# Side-chain changes in a minibinder against an MmcQ/YjbR family protein

The target is an MmcQ/YjbR family DNA-binding protein from Alphaproteobacteria.

Target sequence, possibly a single domain: MTWDEVVALALALPGATRGTSYGRDAVLVRGKMFVVTGKEPDHIVLRAGLDEVEMLIATDPGCFYQTPHYVGWPAVLARLAAADPERIAVLLERAWAGHASAAQRKARGL

Starting 87-residue minibinder: NNLSPAEKREYDKLARELIKELKEELKGFSKKEQYRILLELKRFLSENMEALSSIPPDTLFDLWMVIVFMAEEAEEEIEEEEEEEEQ

In silico complex, binder last:
């Protein structure tokens, strides 16, 4: 999976726009990033709740991880080379929904 | 947190201004000093979440993410400098 594929999935969500977050390419909704490029090429940072972060790392450690900088904060890193696009699409929708308006969630059927 | 959408936008504006000032203040420090300062700020946010509960959670997340990104950049520069010195 590539960053451009992640962006395509993210931009399908209502109100999502491509931009930057502190010099990194990102997708935002209502001015809030929900996915951004990681430090490593072809890695991403996704906003996810702490329990979800733990579950993702426990069930697919080849794809999902945290570095020490991220421990205890609601974000998970993903290796796109090992990523399942269908699972990434679900996680993008969850991350987007946390920042979307009620109208935007309704437009997505949420 | 019971802040209105307008109040949340004001916090986001203040956070962006704070980040801009932080970047400017750090320019006067070496990369090793910048890294140490950024780690201390990250620890401060983590250890003081209850005291900072009046700030919107999304604003705190944005601040934390920027601090982490800046720390990662400083860490890379320090590693590159050390590798060049060894060559």
């Amino acid at each position: 999976m590539t960053w451009d594929e992640v962006v395509a999935l993210a931009l399908a969500l209502p109100g999502a726009t491509r931009g930057t977050s502190y010099g990194r390419d990102a997708v935002l909704v209502r001015g809030k990033m929900f996915v951004v490029t990681g430090k490593e090429p072809d890695h991403i940072v996704l906003r996810a709740g702490l329990d979800e972060v733990e579950m993702l790392i426990a069930t697919d450690p080849g794809c999902f991880y945290q570095t020490p900088h991220y421990v205890g904060w609601p974000a998970v890193l993903a290796r796109l080379a090992a990523a399942d696009p269908e699972r990434i699409a679900v996680l993008l929708e969850r991350a987007w929904a946390g920042h979307a308006s009620a109208a935007q969630r309704k437009a997505r059927g949420l | 947190n019971n802040l209105s959408p307008a109040e949340k936008r004001e916090y986001d504006k203040l956070a962006r201004e704070l980040i801009k000032e932080l970047k400017e203040e750090l320019k006067g420090f070496s990369k090793k000093e910048q890294y140490r300062i950024l780690l201390e700020l990250k620890r401060f946010l983590s250890e003081n979440m209850e005291a900072l509960s009046s700030i919107p959670p999304d604003t705190l997340f944005d601040l934390w993410m920027v601090i982490v990104f800046m720390a990662e950049e400083a860490e890379e520069e320090i590693e590159e400098e050390e590798e060049e010195e060894e060559q």

The target site combines aromatic residues (Tyr22, His69, Tyr70, Trp73) with basic ones (Arg24, Lys32, Lys39, Arg47), and the binder meets it mainly through helices 2 and 3. All structures and effects on binding described here come from computation, not experiment. Each trial modifies the parent sequence, meaning the best design so far, and is compared with it.

## Trial 1: L39Y + M49K

In binder helix 2, Leu39 grazes target His69 and Met49 rests against target Trp73. Replacing both is predicted to stabilize the complex, and the pair is carried forward. The binder shifts, and neither new residue holds a lasting contact, so the contacts leave the gain unexplained.

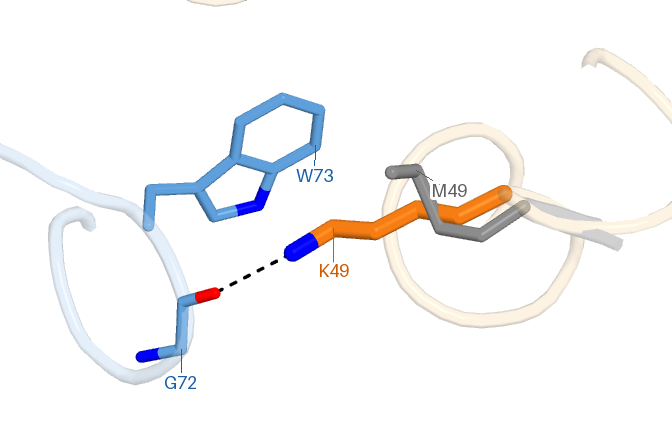
M49K near target Gly72 and Trp73, with the old side chain gray, the new one orange and target residues blue. The close-ups each come from a single predicted structure, whose polar contacts are dashed; the text follows the consensus of the predictions, so the two can differ.

## Trial 2: K42R + D58Y

Neither Lys42 (helix 2) nor Asp58 (helix 3) consistently reaches the target in the parent sequence. Predicted stability stays about level with these changes, which are dropped. In a shifted pose, Arg42 meets target His69 and Tyr58 meets target Lys32, Arg47, Gly98 and His99, showing that added contacts need not help.

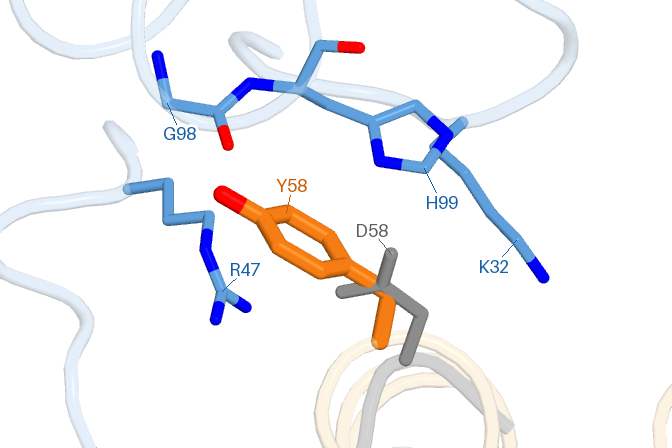
D58Y with target Lys32, Arg47, Gly98 and His99.

## Trial 3: V66G

Val66 in helix 3 now lacks a persistent target partner. Glycine is predicted to stabilize the complex and joins the parent sequence. The binder moves: its Ile19 meets target Tyr22, its Trp64 hydrogen-bonds to the target His69 backbone, and its Glu75 pairs with target Lys39. Gly66 only brushes Tyr22, so removing bulk may allow a better fit.

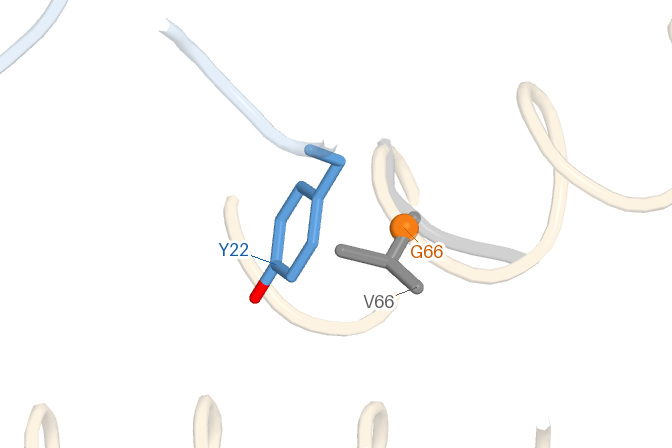
V66G beside target Tyr22.

## Trial 4: W64Y

Besides its backbone bond to target His69, Trp64 in helix 3 lies against target Tyr70, Trp73 and Ala75. Tyrosine is predicted to destabilize the complex. It keeps the bond but loses Tyr70 and Ala75, probably because the smaller ring fills less space.

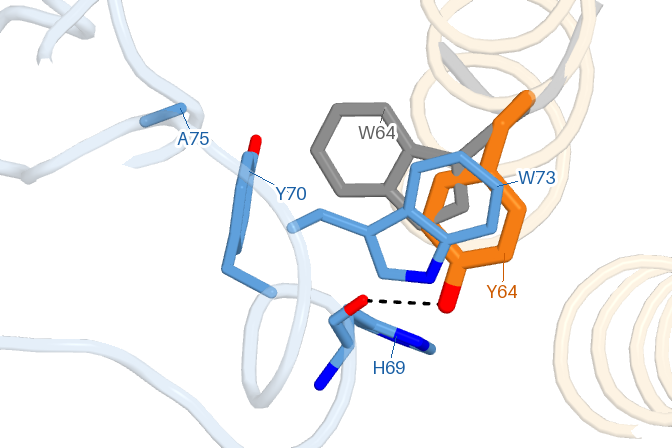
W64Y among target His69, Tyr70, Trp73 and Ala75.

## Trial 5: S46T + D62K

Binder Ser46 (helix 2) hydrogen-bonds to target Trp73, and Asp62 (helix 3) to target Tyr22. The pair of changes is predicted to destabilize the complex greatly. No reliable pose emerges, so contacts cannot say which change is responsible.

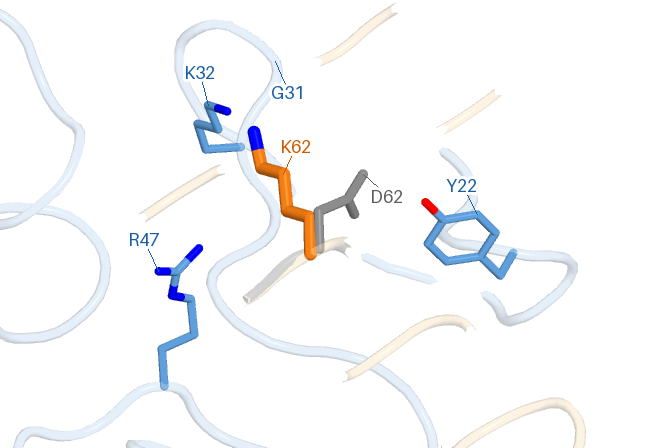
D62K laid onto the earlier design's pose, with target Tyr22, Gly31, Lys32 and Arg47.

## Trial 6: R16E + Y39E

Arg16 (helix 1) and Tyr39 (helix 2) lightly touch target Tyr22 and His69, respectively. With glutamate at both positions, the prediction is a less stable complex. Glu39 gains a hydrogen bond to His69 and Glu16 stays marginal, which does not explain the loss.

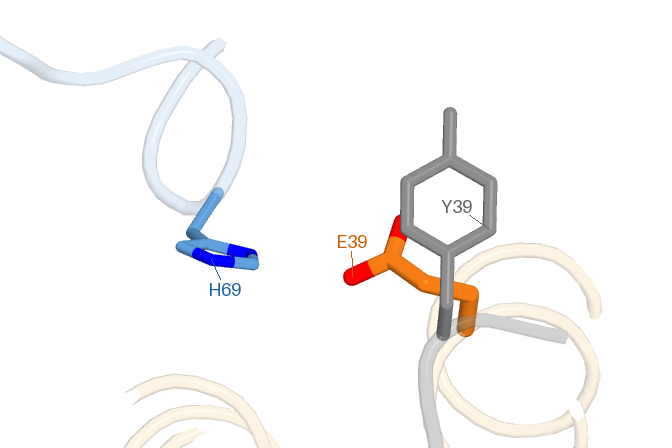
Y39E beside target His69.

## Trial 7: W64Q

Glutamine replaces binder Trp64, which touches target His69, Tyr70, Trp73 and Ala75. Strong destabilization is predicted. Gln64 retains only Trp73, suggesting that a flexible amide replaces the broad indole ring even less well than tyrosine.

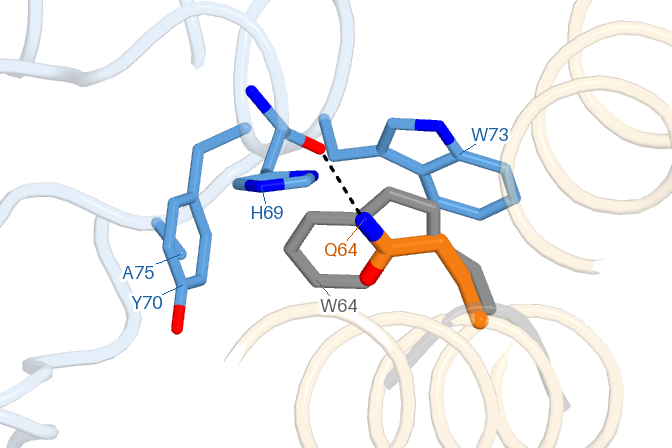
W64Q with target His69, Tyr70, Trp73 and Ala75.

## Trial 8: D12E + L45F + F61A

Asp12 (helix 1) pairs with target Lys32, Leu45 (helix 2) touches target Trp73, and Phe61 (helix 3) covers target Arg47, Pro74 and Ala75. Together the changes are predicted to destabilize the complex severely. Glu12 preserves the salt bridge, but Phe45 disengages and Ala61 merely skims Trp73. Lost packing at either position could be responsible.

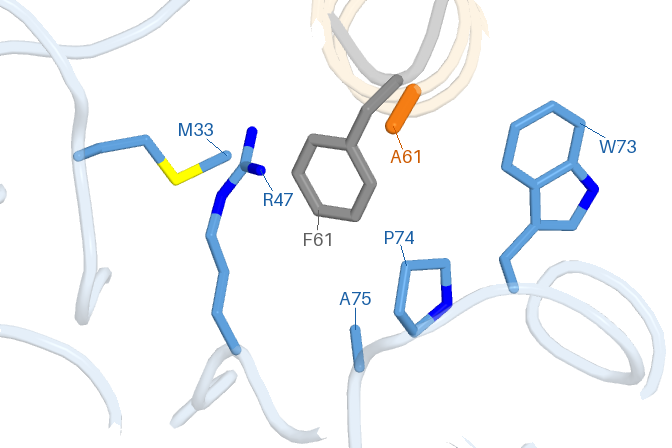
F61A with target Met33, Arg47, Trp73, Pro74 and Ala75.

## Trial 9: D58S + W64R + E75T

In helix 3, Asp58 and Glu75 form salt bridges with target Arg47 and Lys39, while Trp64 sits against target Tyr70, Trp73 and Ala75. The variant's complex is predicted to be far less stable. Both bridges disappear and Arg64 keeps only Trp73. Losing tryptophan probably contributes, given the earlier single changes.

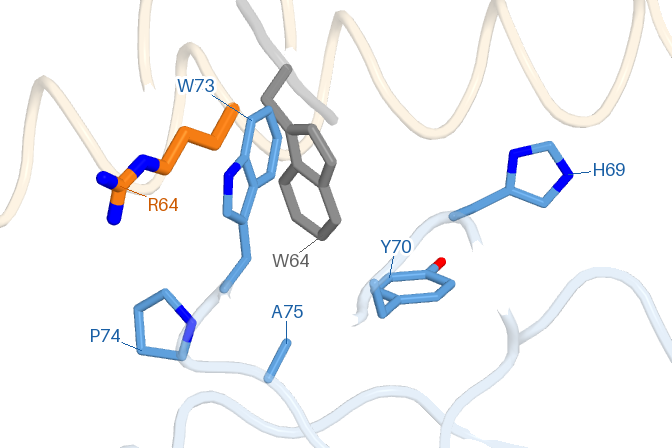
W64R with target His69, Tyr70, Trp73, Pro74 and Ala75.

## Trial 10: A15G + I19E + E76D

In helix 1, Ala15 grazes target Tyr22 and Ile19 leans on it, while binder Glu76 touches target Lys39. A large destabilization is predicted. Glu19 still meets Tyr22, and Asp76 forms a salt bridge with Lys39, but binder Glu72 loses its hydrogen bond to target Tyr70. Glycine may also weaken the helix, and a charge may suit the ring poorly.

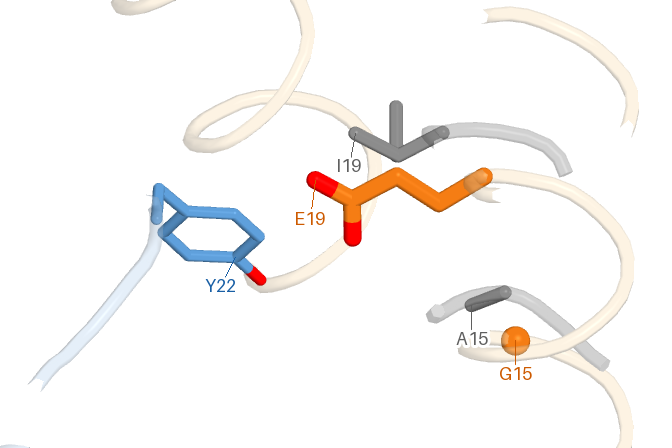
I19E and A15G near target Tyr22.

## Trial 11: K8E

Lys8 in helix 1 has no regular target contact. Reversing its charge leaves predicted stability essentially unchanged, and lysine stays. Glu8 pairs with target Arg30, a gain perhaps offset as binder Asp62 loses its backbone hydrogen bond to target Tyr22.

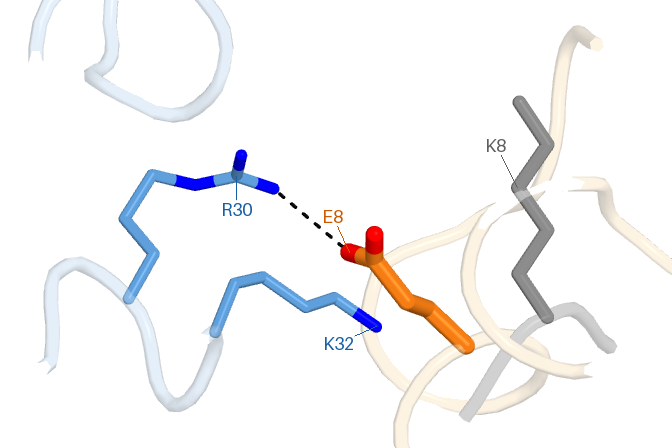
K8E with target Arg30 and Lys32.

## Trial 12: K23R + K31P + D62P

Lys23 (helix 1) and Lys31 (helix 2) make no sustained target contact, whereas binder Asp62 bonds to target Tyr22. These changes are predicted to destabilize the complex sharply. The binder docks differently, with Arg23 on target Trp73 and Pro62 on target His69. Proline may distort either helix, and it cannot supply aspartate's side-chain hydrogen bond.

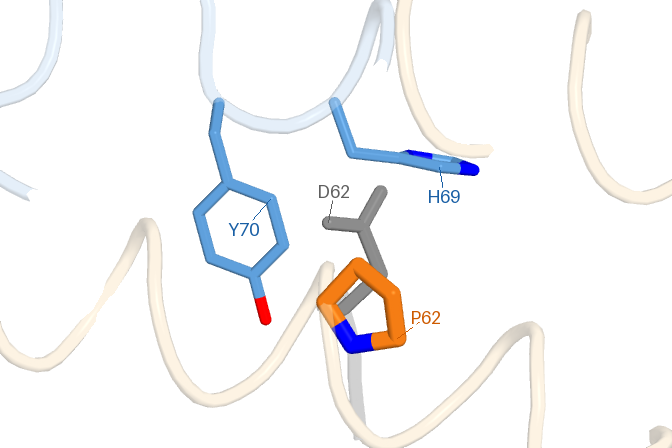
D62P near target His69 and Tyr70, with the old binder laid onto the new pose.

## Trial 13: K49I + F61N

Binder Lys49 now touches target Trp73 and bonds to the target Gly72 backbone, while Phe61 covers target Arg47, Pro74 and Ala75. Predicted stability falls steeply with both replaced. Ile49 only brushes Trp73, Asn61 keeps just Pro74, and binder Trp64 loses its hydrogen bond. Either change could loosen this patch.

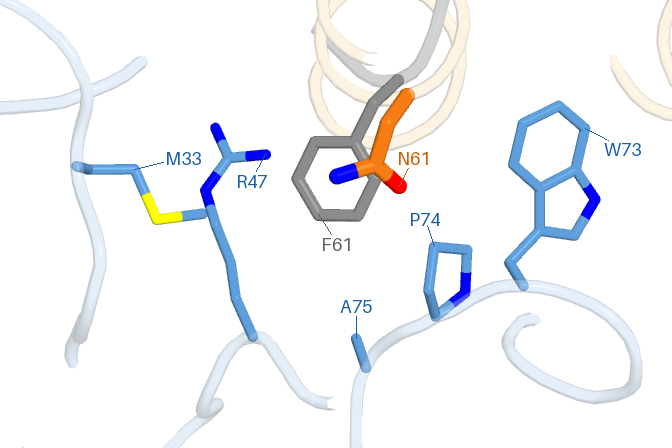
F61N with target Met33, Arg47, Trp73, Pro74 and Ala75.

## Trial 14: F69I

Phe69 in helix 3 contacts target Arg24 and Val36. Isoleucine is predicted to destabilize the complex. It trades Val36 for target Tyr22, while binder Met65 loses target Tyr22 and Met33, so the shorter, branched side chain may disturb nearby packing.

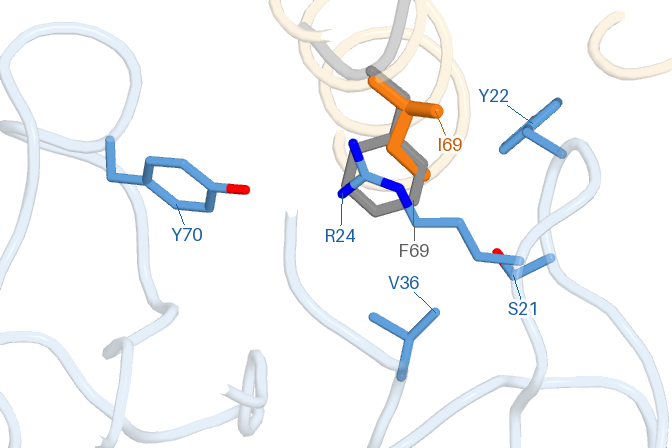
F69I with target Ser21, Tyr22, Arg24, Val36 and Tyr70.

## Trial 15: M65L

Met65 in helix 3 lies against target Tyr22 and Met33. Leucine is predicted to make little difference and is not kept. It holds the same partners, suggesting that a similarly sized hydrophobic residue suffices.

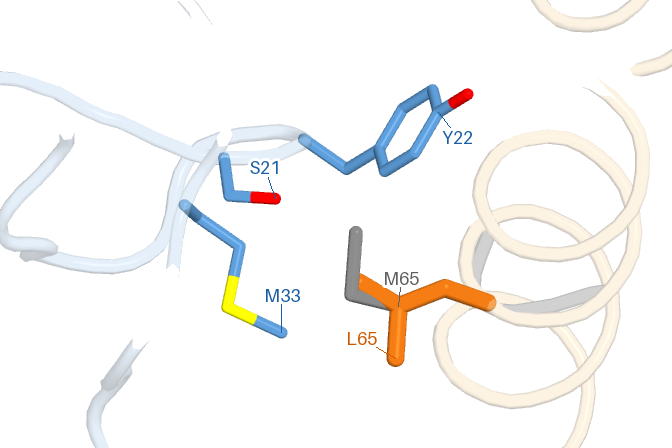
M65L with target Ser21, Tyr22 and Met33.

## Trial 16: K42N + F69I + E73R

Binder Lys42 touches target His69, Phe69 contacts target Arg24 and Val36, and Glu73 (helix 3) grazes Arg24. This combination is predicted to stabilize the complex and becomes the parent sequence. Asn42 and Arg73 hydrogen-bond to the target backbone at His69 and Tyr22, respectively, and Ile69 meets Tyr22 and Arg24. Since F69I alone is unfavorable, the new bonds may supply the gain, though neither is isolated.

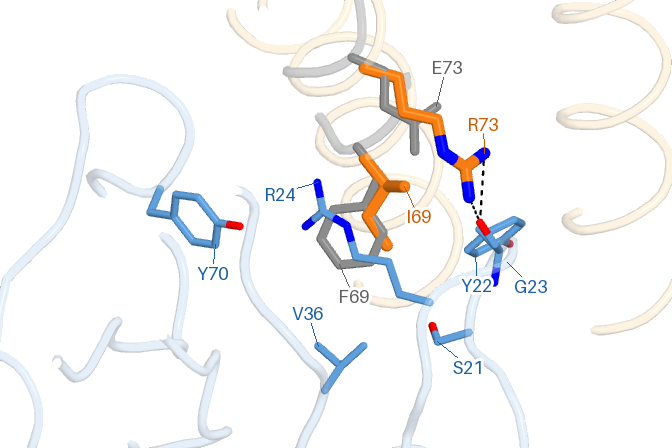
F69I and E73R with target Ser21, Tyr22, Gly23, Arg24, Val36 and Tyr70.

## Trial 17: D62K

Binder Asp62 holds target Tyr22 through packing and hydrogen bonds. Lysine alone is predicted to destabilize the complex greatly. Only the backbone bond survives, and binder Asp12 loses its salt bridge to target Lys32. A positive charge probably fits this basic region poorly, which may also explain trial 5.

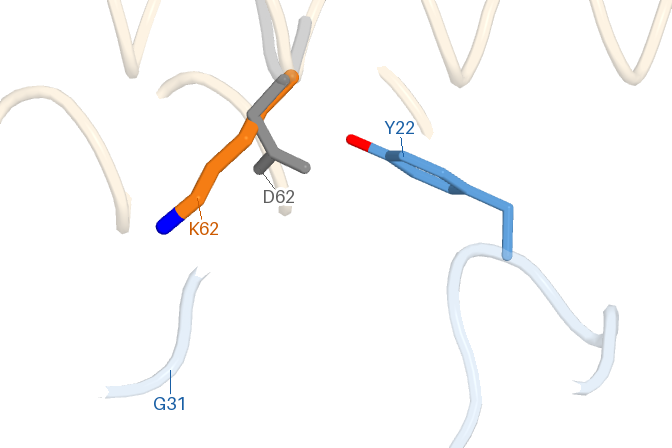
D62K with target Tyr22 and Gly31.

## Trial 18: K32R + S46T + W64Y

The binder's own Lys32 (helix 2) has no stable partner, Ser46 bonds to target Trp73, and Trp64 engages target His69, Tyr70, Trp73 and Ala75. Here the prediction is a much less stable complex. The pose changes, placing Tyr64 and, marginally, Thr46 against target Tyr22. W64Y plausibly contributes, but its share is unknown.

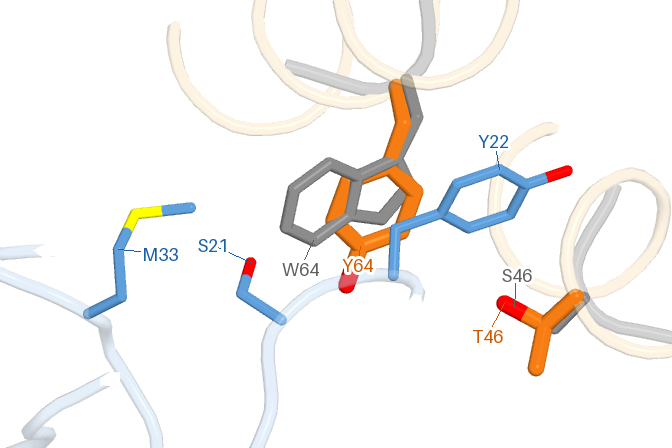
W64Y and S46T near target Ser21, Tyr22 and Met33, with the old binder laid onto the new pose.

## Trial 19: S46T

Binder Ser46, hydrogen-bonded to target Trp73, now changes alone. The predicted effect is roughly neutral, so serine remains. Threonine keeps the bond and adds packing against Trp73, suggesting that the losses in trials 5 and 18 depend on the accompanying changes.

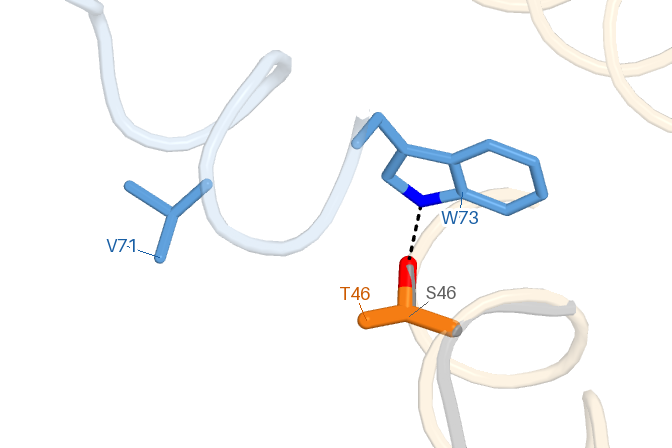
S46T with target Val71 and Trp73.

## L39Y + K42N + M49K + V66G + F69I + E73R

The best design combines trials 1, 3 and 16. It is predicted to form a far more stable complex than the starting design, and its interface is modelled with confidence.

Final sequence: NNLSPAEKREYDKLARELIKELKEELKGFSKKEQYRILYELNRFLSENKEALSSIPPDTLFDLWMGIVIMAERAEEEIEEEEEEEEQ

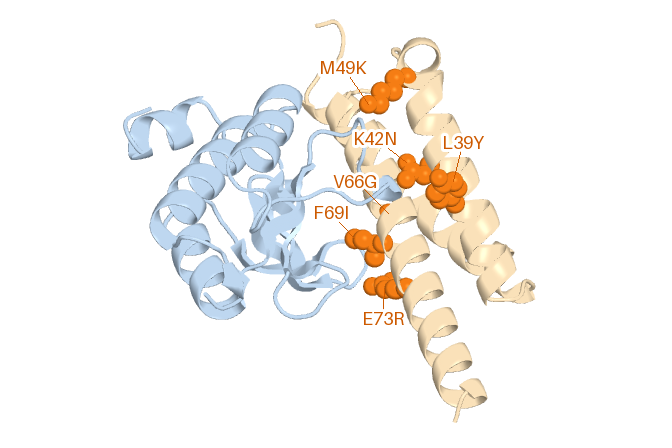
The whole final complex, with the target pale blue, the binder pale orange and side chains that differ from the start as orange spheres.

## What the target wants from a binder

The predictions favor large aromatic anchors on binder helix 3: Trp64 against target Tyr70, Trp73 and Ala75, and Phe61 against target Met33, Arg47, Pro74 and Ala75. The evidence is firmer for Trp64, since Phe61 changes only in combinations. Around target Tyr22, they favor aspartate at binder position 62, glycine at 66 and probably a hydrophobic residue at 19. Methionine or leucine serves at 65, and serine or threonine at 46.

Polar contacts surround this core. Binder Asn42, Lys49 and Arg73 bond to the target backbone, while binder Asp12, Asp58, Glu72 and Glu79 pair with target Lys32, Arg47, Arg24 and Lys39, respectively, although their individual worth is untested.

The predictions argue against smaller or more polar residues at 64 and probably 61, lysine and probably proline at 62, and Ile69 without its companion changes. Overall, they favor preserving the aromatic core and the hold on Tyr22 over adding contacts at the rim.